Design review of a nanobody against a bacterial multidrug transporter

The surface that the nanobody covers combines helices with loop segments, including the end of the target chain. It presents nonpolar side chains alongside a threonine, a serine and a lysine. The target is a bacterial multidrug transporter, and the sequence here may be just one domain of it.

Target sequence: MAKILITGTHGVEDPTKAGLTFIAAKGAKEAGHDVTISLLGDATILMKSAVRDSIVPVGLSPLKEIFQFSVDNKMPIFI

Starting nanobody: QVQLVESGGGLVQAGGSLRLSCTASGYTFSALDMAWYRQAPGKERELVAAILASGSIYYADSVKGRFTISRDNTKNTVSLQMDSLKPEDTAVYYCNASRYDYRNPHEKEFWGQGTQVTVSS

A model of the two together, with the target as the first chain:
């Protein structure tokens, strides 16, 4: 078990990279690590649910679903 | 706890402009994420624009290039400048304030009473 910080820097301008932040966090949590998420720059908009809920990354689940995994598993999200 | 009072709505001809204003009280304004939503009859409420405490700004695609959101932390106001208005912009516009607590990742939201914007063709 490791302590992992996942940093996201993209928001609505790059839906795929916005989603990858939370997919990486999910993968690390499922691997049994202690995961913290930090959102910087354009990514800070993702904490607004109306924005987050409208994002469907190409080839990935809707952002709201991936984000909800982080919430359900109590991963801290800093902005 | 947060009280929001909108102003500036009204009737305008297509192609015209309106400026909405919202004054917030009851909390530290500079710490609030501010937004404008709208709801047309028979449609769901939609986010139009947001300006976060961090300075990040969002616009819905339908209003990009026509609407400008701004905030004045000294007057505790958020404004929405609406240019090149179209009949499809007709809606009740709502001021929204929210705050995020990192220990509880659900946002807390506060809503104004709404102001009607009507764009005639």
């Amino acid at each position: 078990m490791a302590k992992i910080l996942i940093t996201g820097t993209h928001g609505v301008e790059d839906p795929t990279k916005a989603g990858l932040t939370f997919i990486a966090a999910k993968g690390a949590k499922e691997a049994g690590h202690d995961v913290t998420i930090s959102l910087l720059g354009d990514a800070t908009i993702l904490m607004k649910s109306a924005v987050r809920d409208s994002i469907v990354p190409v080839g990935l689940s809707p952002l709201k679903e991936i984000f909800q995994f982080s919430v359900d598993n109590k991963m801290p999200i800093f902005i | 706890q947060v009280q929001l009072v909108e102003s500036g709505g009204g009737l305008v001809q297509a192609g015209g402009s309106l400026r909405l204003s919202c004054t917030a009280s009851g909390y530290t304004f500079s710490a609030l994420d501010m937004a404008w939503y709208r709801q047309a009859p028979g449609k769901e409420r939609e986010l139009v624009a947001a300006i976060l405490a961090s300075g990040s700004i969002y616009y819905a695609d339908s209003v990009k290039g026509r609407f400008t959101i701004s905030r004045d932390n000294t007057k505790n106001t958020v404004s929405l400048q609406m240019d090149s208005l179209k009949p499809e912009d007709t809606a009740v516009y709502y001021c929204n304030a929210s705050r995020y607590d990192y220990r509880n990742p659900h946002e807390k939201e506060f809503w104004g009473q709404g102001t009607q914007v009507t764009v005639s063709s």

Every structure and every effect on binding described here comes from computation, and none has been measured. Residues are numbered sequentially along each chain, without an antibody numbering scheme.

The first variant makes the edit Tyr102→Trp in the binder's CDR3, where the tyrosine rests against target Phe78. Following this edit, the complex shows essentially unchanged predicted binding. Tryptophan keeps the Phe78 contact and also reaches target Pro76. Either aromatic ring seems to serve against this loop, and the extra reach brings no evident benefit, so tyrosine stays.

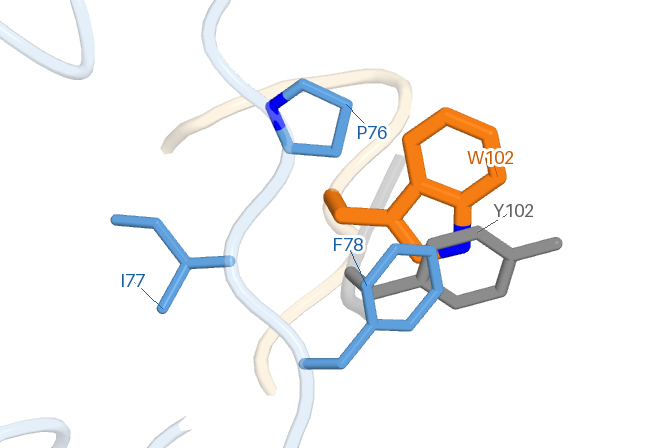
Binder Tyr102→Trp is shown with the old side chain in gray, the new one in orange, and target Pro76, Ile77 and Phe78 in blue. In every panel, a dashed line is a polar contact in that particular model; the text goes by what most predictions agree on, which may be fewer bonds.

Also in CDR3, Tyr100→Leu replaces a ring that lies against target Met47. The edit is predicted to render the binder less potent at binding the target, and it is dropped. The variant cannot be placed reliably, so the contacts of the leucine are unknown. One plausible reading is that a smaller, nonaromatic side chain covers this nonpolar patch poorly.

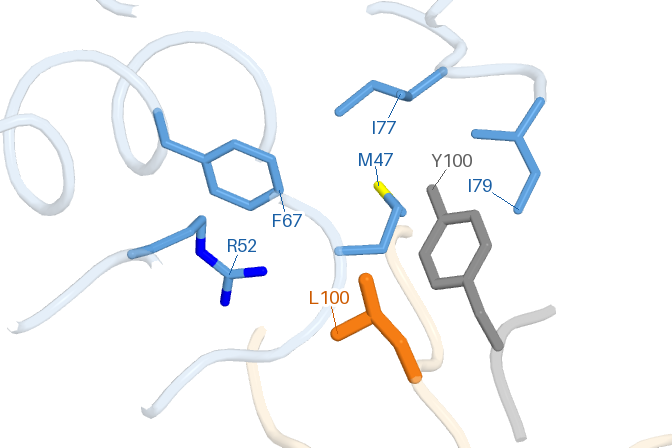
Binder Tyr100→Leu is shown with target Met47, Phe67, Ile77 and Ile79.

In CDR1, Ala35→Val enlarges a residue that only grazes target Lys48. With this edit, predicted binding suffers, and alanine is retained. No dependable model of the complex emerges. The branched side chain may crowd the space around the lysine or disturb the nanobody's own packing, but there are no contacts to settle the question.

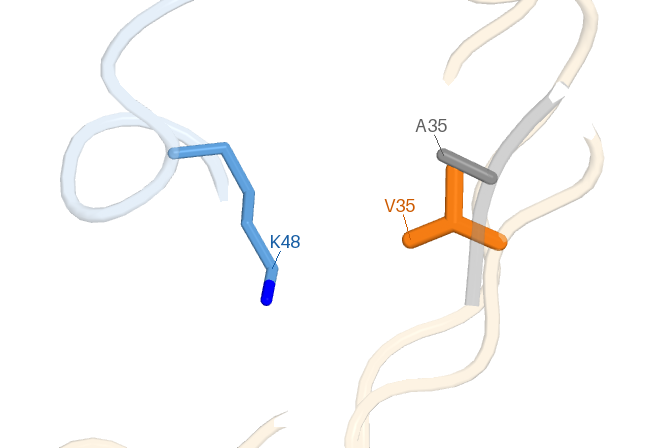
Binder Ala35→Val is shown beside target Lys48.

His106→Arg changes a CDR3 residue that has no consistent contact with the target. Following the edit, modelled binding is about the same. Arginine finds no lasting partner either, which suggests that this side chain contributes little to the interface. Histidine stays.

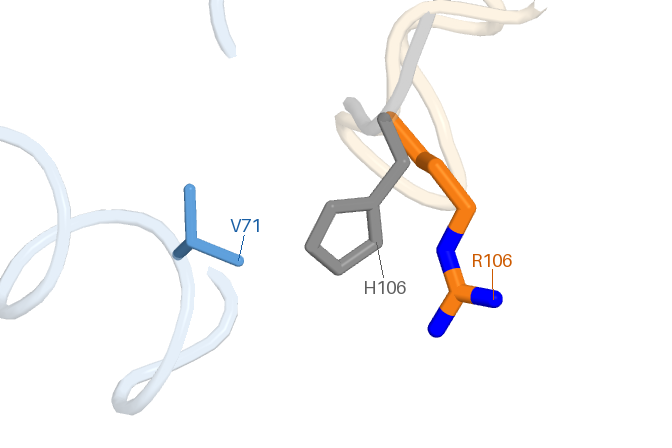
Binder His106→Arg is shown with target Val71.

Next along the loop, Glu107→Tyr replaces a residue that forms a salt bridge with target Lys48 and hydrogen bonds with the backbone and side chain of target Ser49. The edit leaves the nanobody a weaker predicted binder and is not kept. Its bound arrangement is uncertain, but a neutral tyrosine cannot form the salt bridge, and that loss is a likely cause.

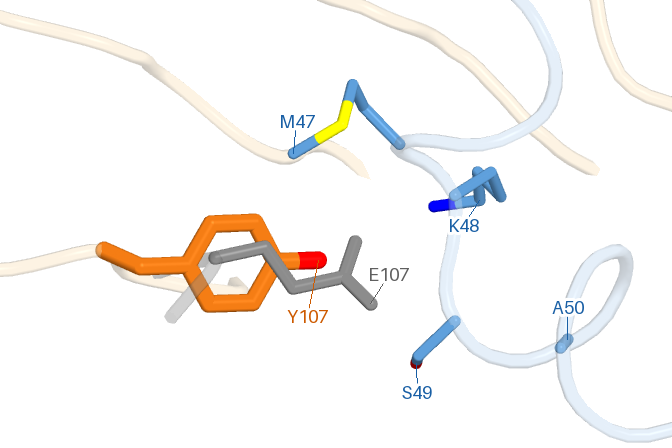
Binder Glu107→Tyr is overlaid on the earlier design's pose, beside target Met47, Lys48, Ser49 and Ala50.

In CDR2, Ser54→Arg puts a long, charged side chain in place of a serine that hydrogen bonds to target Thr44. Here predicted binding is largely unaffected, and the edit is set aside. Arginine gives up Thr44 to lie against target Ile79 and hydrogen bond to its backbone. Elsewhere, binder Glu109 loses its salt bridge with target Lys48. The gains and losses may roughly cancel.

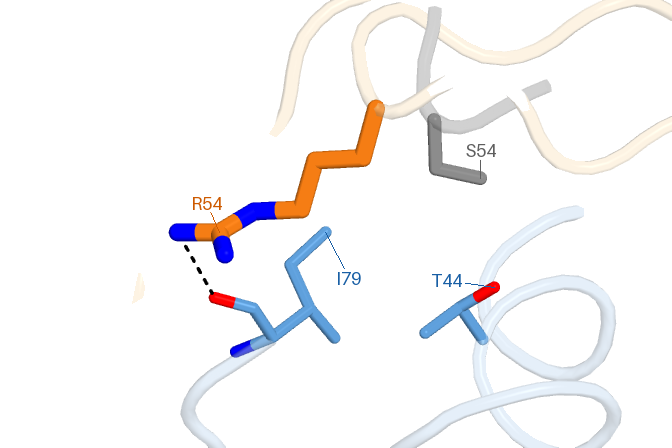
Binder Ser54→Arg is shown with target Thr44 and Ile79.

Ser54→Gln exchanges the same serine, with its bond to target Thr44, for a neutral amide. Following this edit, the complex shows much the same computed binding, so the starting design stands. Like arginine, glutamine touches target Ile79 and bonds to its backbone. Long polar side chains here appear to trade one partner for another without a net gain.

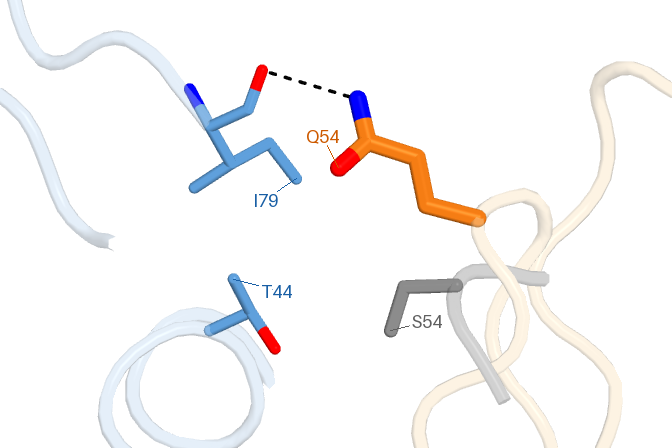
Binder Ser54→Gln is shown with target Thr44 and Ile79.

Ser54→Val replaces the hydroxyl that bonds to target Thr44 with a short, branched hydrocarbon. This is predicted to render the binder more potent, and the variant becomes the best design so far. Valine nestles against Thr44. Threonine has a methyl group as well as a hydroxyl, and a compact nonpolar contact with it may be worth more than a hydrogen bond for which water can compete.

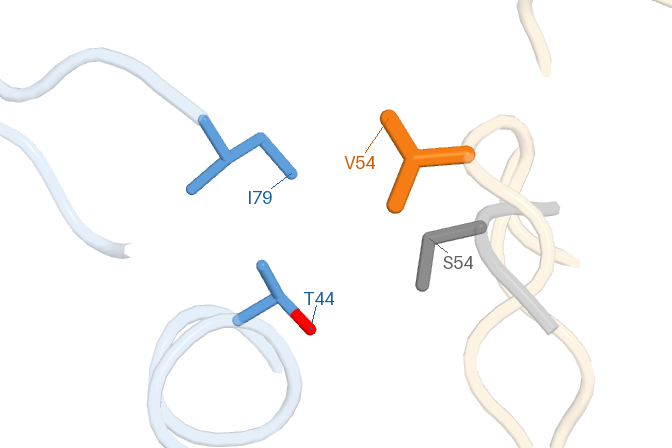
Binder Ser54→Val is shown with target Thr44 and Ile79.

With Val54 in place, Tyr100→Trp enlarges the CDR3 ring, which in this design touches target Met47 and Ile79. Predicted binding improves, and the edit joins Val54 in the best design so far. Tryptophan lies against Met47, Phe67 and Val71, all on target helices. Its broad indole probably fills this hydrophobic patch more fully, a reading that also fits the poorer result with the smaller leucine.

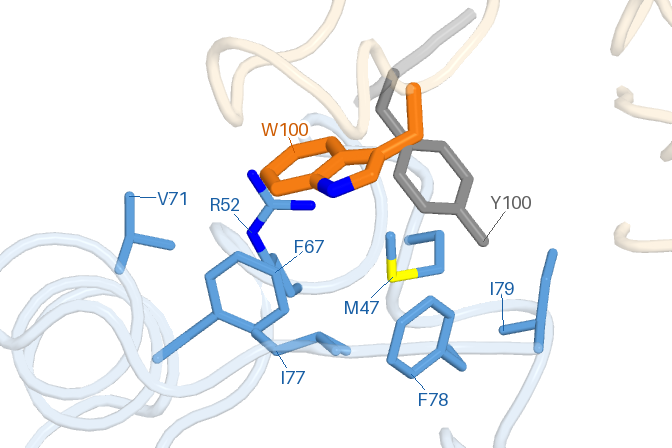
Binder Tyr100→Trp is shown with target Met47, Phe67, Val71, Ile77 and Ile79.

Glu107→Tyr is now made on the design carrying Val54 and Trp100, where the glutamate still pairs with target Lys48 and hydrogen bonds to target Ser49. Following the edit, the complex shows severely impaired predicted binding, and glutamate stays. Again the variant has no trustworthy placement. The added packing elsewhere apparently cannot make up for these polar interactions.

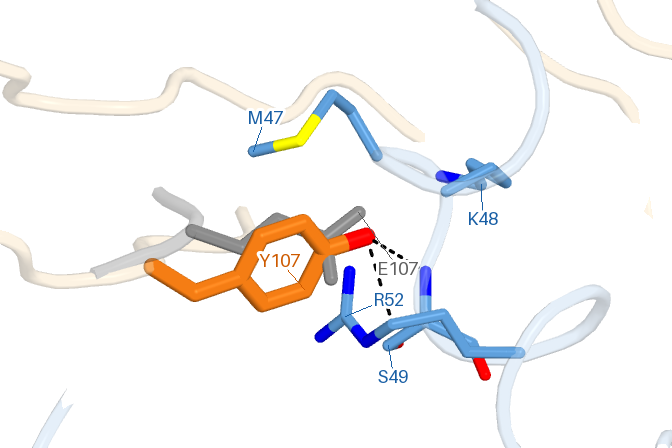
Binder Glu107→Tyr is shown with target Met47, Lys48, Ser49 and Arg52.

Glu107→Lys reverses the charge of the side chain that engages target Lys48 and Ser49. It is predicted to render the binder far less potent than the best design so far, and it is discarded. The modelled complex is too uncertain to give contacts. The likely problem is that a positive charge now faces another, turning attraction into repulsion.

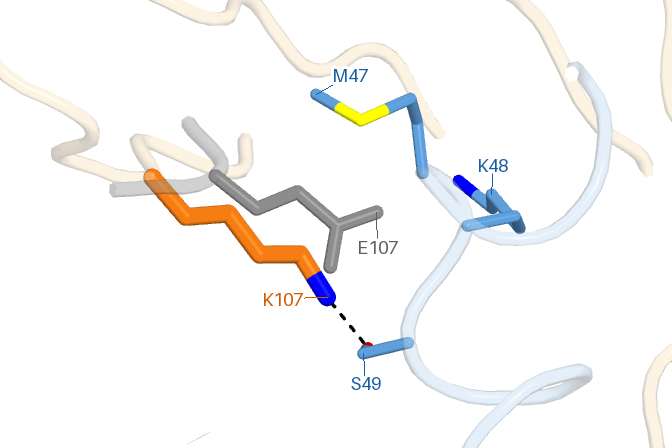
Binder Glu107→Lys is shown with target Met47, Lys48 and Ser49.

Back in CDR2, Ser56→Ala removes a hydroxyl that hydrogen bonds to target Thr44. For this edit, computed binding is essentially unaffected, and serine is retained. Alanine only brushes target Thr44 and Ile45, and binder Leu52 loses its contact with Thr44. The serine's hydrogen bond therefore seems to contribute little on its own.

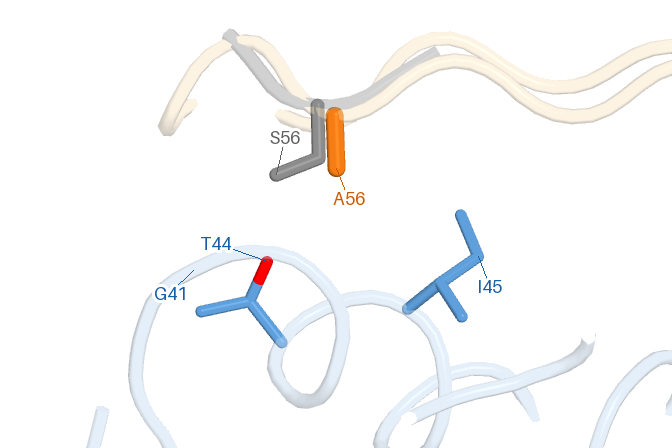
Binder Ser56→Ala is shown with target Gly41, Thr44 and Ile45.

Tyr102→Gly removes the CDR3 side chain that rests on target Phe78. Following this edit, predicted binding is greatly impaired, and tyrosine stays. Glycine makes no persistent contact, and the changes spread: binder Pro105 picks up target Phe67, while binder Leu52 leaves target Thr44 and binder Trp100 leaves target Val71. Losing the ring probably costs direct packing, and the flexibility of glycine may also unsettle the loop.

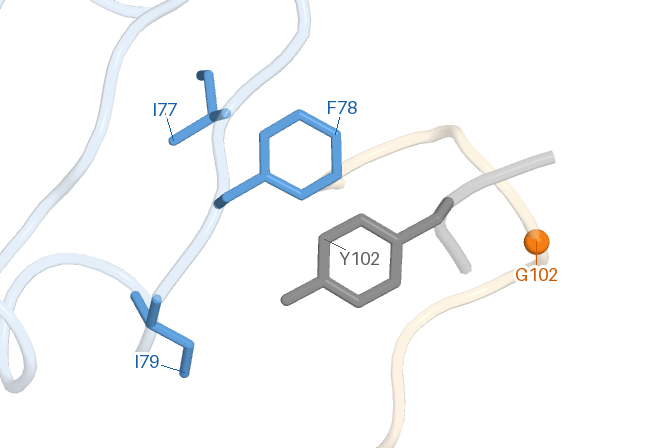
Binder Tyr102→Gly is shown with target Ile77, Phe78 and Ile79.

Glu107→Leu puts a nonpolar side chain of similar size where the glutamate bonds to target Lys48 and Ser49. The edit makes the nanobody a far weaker predicted binder and is not kept. Leucine makes only glancing contact with target Met47 and Ser49. Binder Glu109 also loses its salt bridge to Lys48, and binder Trp100 its contact with target Val71. Since aromatic, basic and aliphatic replacements all fare worse, the carboxylate itself is probably what matters.

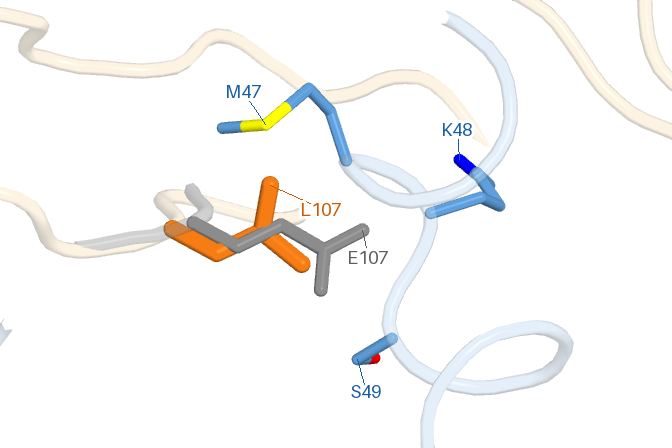
Binder Glu107→Leu is shown with target Met47, Lys48 and Ser49.

Ser56→Thr adds a methyl group to the CDR2 residue that hydrogen bonds to target Thr44. With this edit, modelled binding improves, and Thr56 is carried forward with Val54 and Trp100. Threonine keeps the bond to Thr44, so the contacts alone do not explain the gain. Given that alanine does about as well as serine, the benefit may come from the branched shape, which could steady the hydroxyl or the loop.

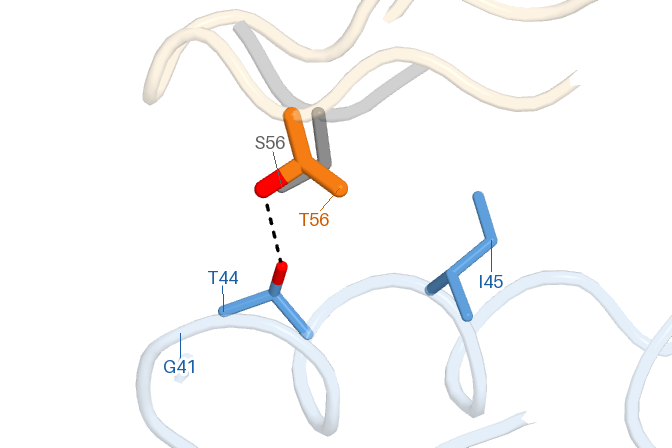
Binder Ser56→Thr is shown with target Gly41, Thr44 and Ile45.

Tyr102→Met swaps the CDR3 ring for a flexible nonpolar chain. In the best design so far, the tyrosine lies against target Phe78 and its backbone hydrogen bonds to the backbone of target Ile77. Following the edit, the complex shows impaired predicted binding, and tyrosine is retained. Methionine still touches Phe78, but the backbone bond is gone. Taken with the tryptophan and glycine variants, this suggests that a rigid aromatic ring seats the loop better than hydrophobicity alone can.

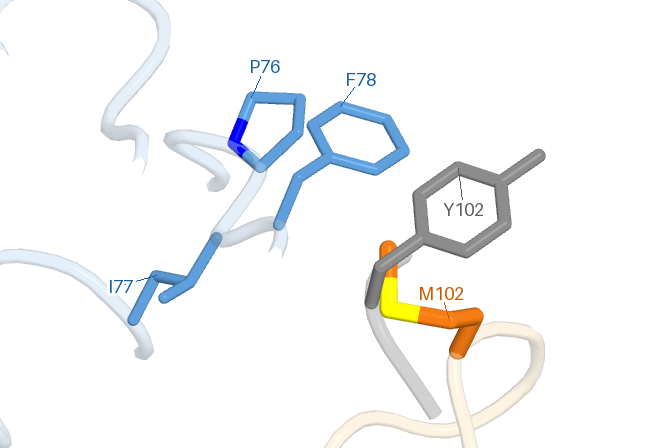
Binder Tyr102→Met is shown with target Pro76, Ile77 and Phe78.

The best design overall carries Ser54→Val, Ser56→Thr and Tyr100→Trp. It is predicted to bind far better than the starting nanobody, and its interface is modelled with confidence.

Final nanobody: QVQLVESGGGLVQAGGSLRLSCTASGYTFSALDMAWYRQAPGKERELVAAILAVGTIYYADSVKGRFTISRDNTKNTVSLQMDSLKPEDTAVYYCNASRWDYRNPHEKEFWGQGTQVTVSS

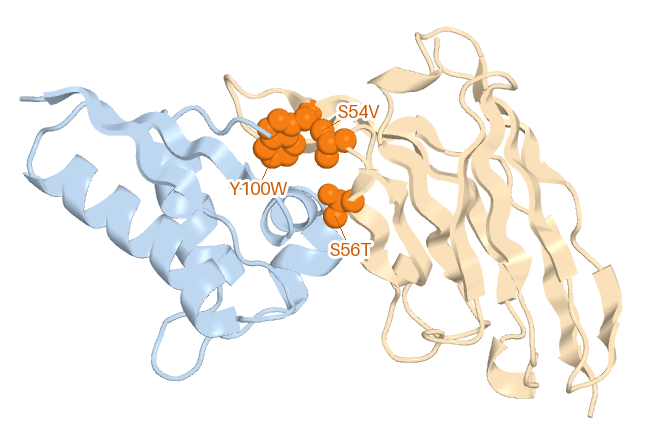
The whole final complex is shown with the target in pale blue, the binder in pale orange, and the side chains that differ from the start as orange spheres.

The predictions favor a binder that meets target Lys48 with an acidic side chain. Binder Glu107 supplies the salt bridge and also bonds to the backbone of target Ser49, while binder Asn96 adds a hydrogen bond to the lysine. They also favor aromatic residues in CDR3. At binder position 100, tryptophan does best of those tried, and in the final model it covers target Met47, Phe67, Ile77 and Ile79 and bonds to the Ile77 backbone. At binder position 102, tyrosine suits target Phe78, with tryptophan comparable in the starting design.

In CDR2, the predictions favor short, branched side chains against target Thr44, with valine at 54 for packing and threonine at 56 for a hydrogen bond. Other contacts complete the modelled interface but are untested by edits: binder Leu47 on target Ala50, binder Leu52 and Tyr58 around target Ile45, and binder Pro105 on target Val71 and Ile77.

The changes to avoid, on these predictions, are removing or reversing the charge at binder position 107, giving up the ring at 100 or 102, and enlarging Ala35 to valine. Long polar side chains at 54, alanine at 56 and arginine at 106 are tolerated but bring no expected gain in binding.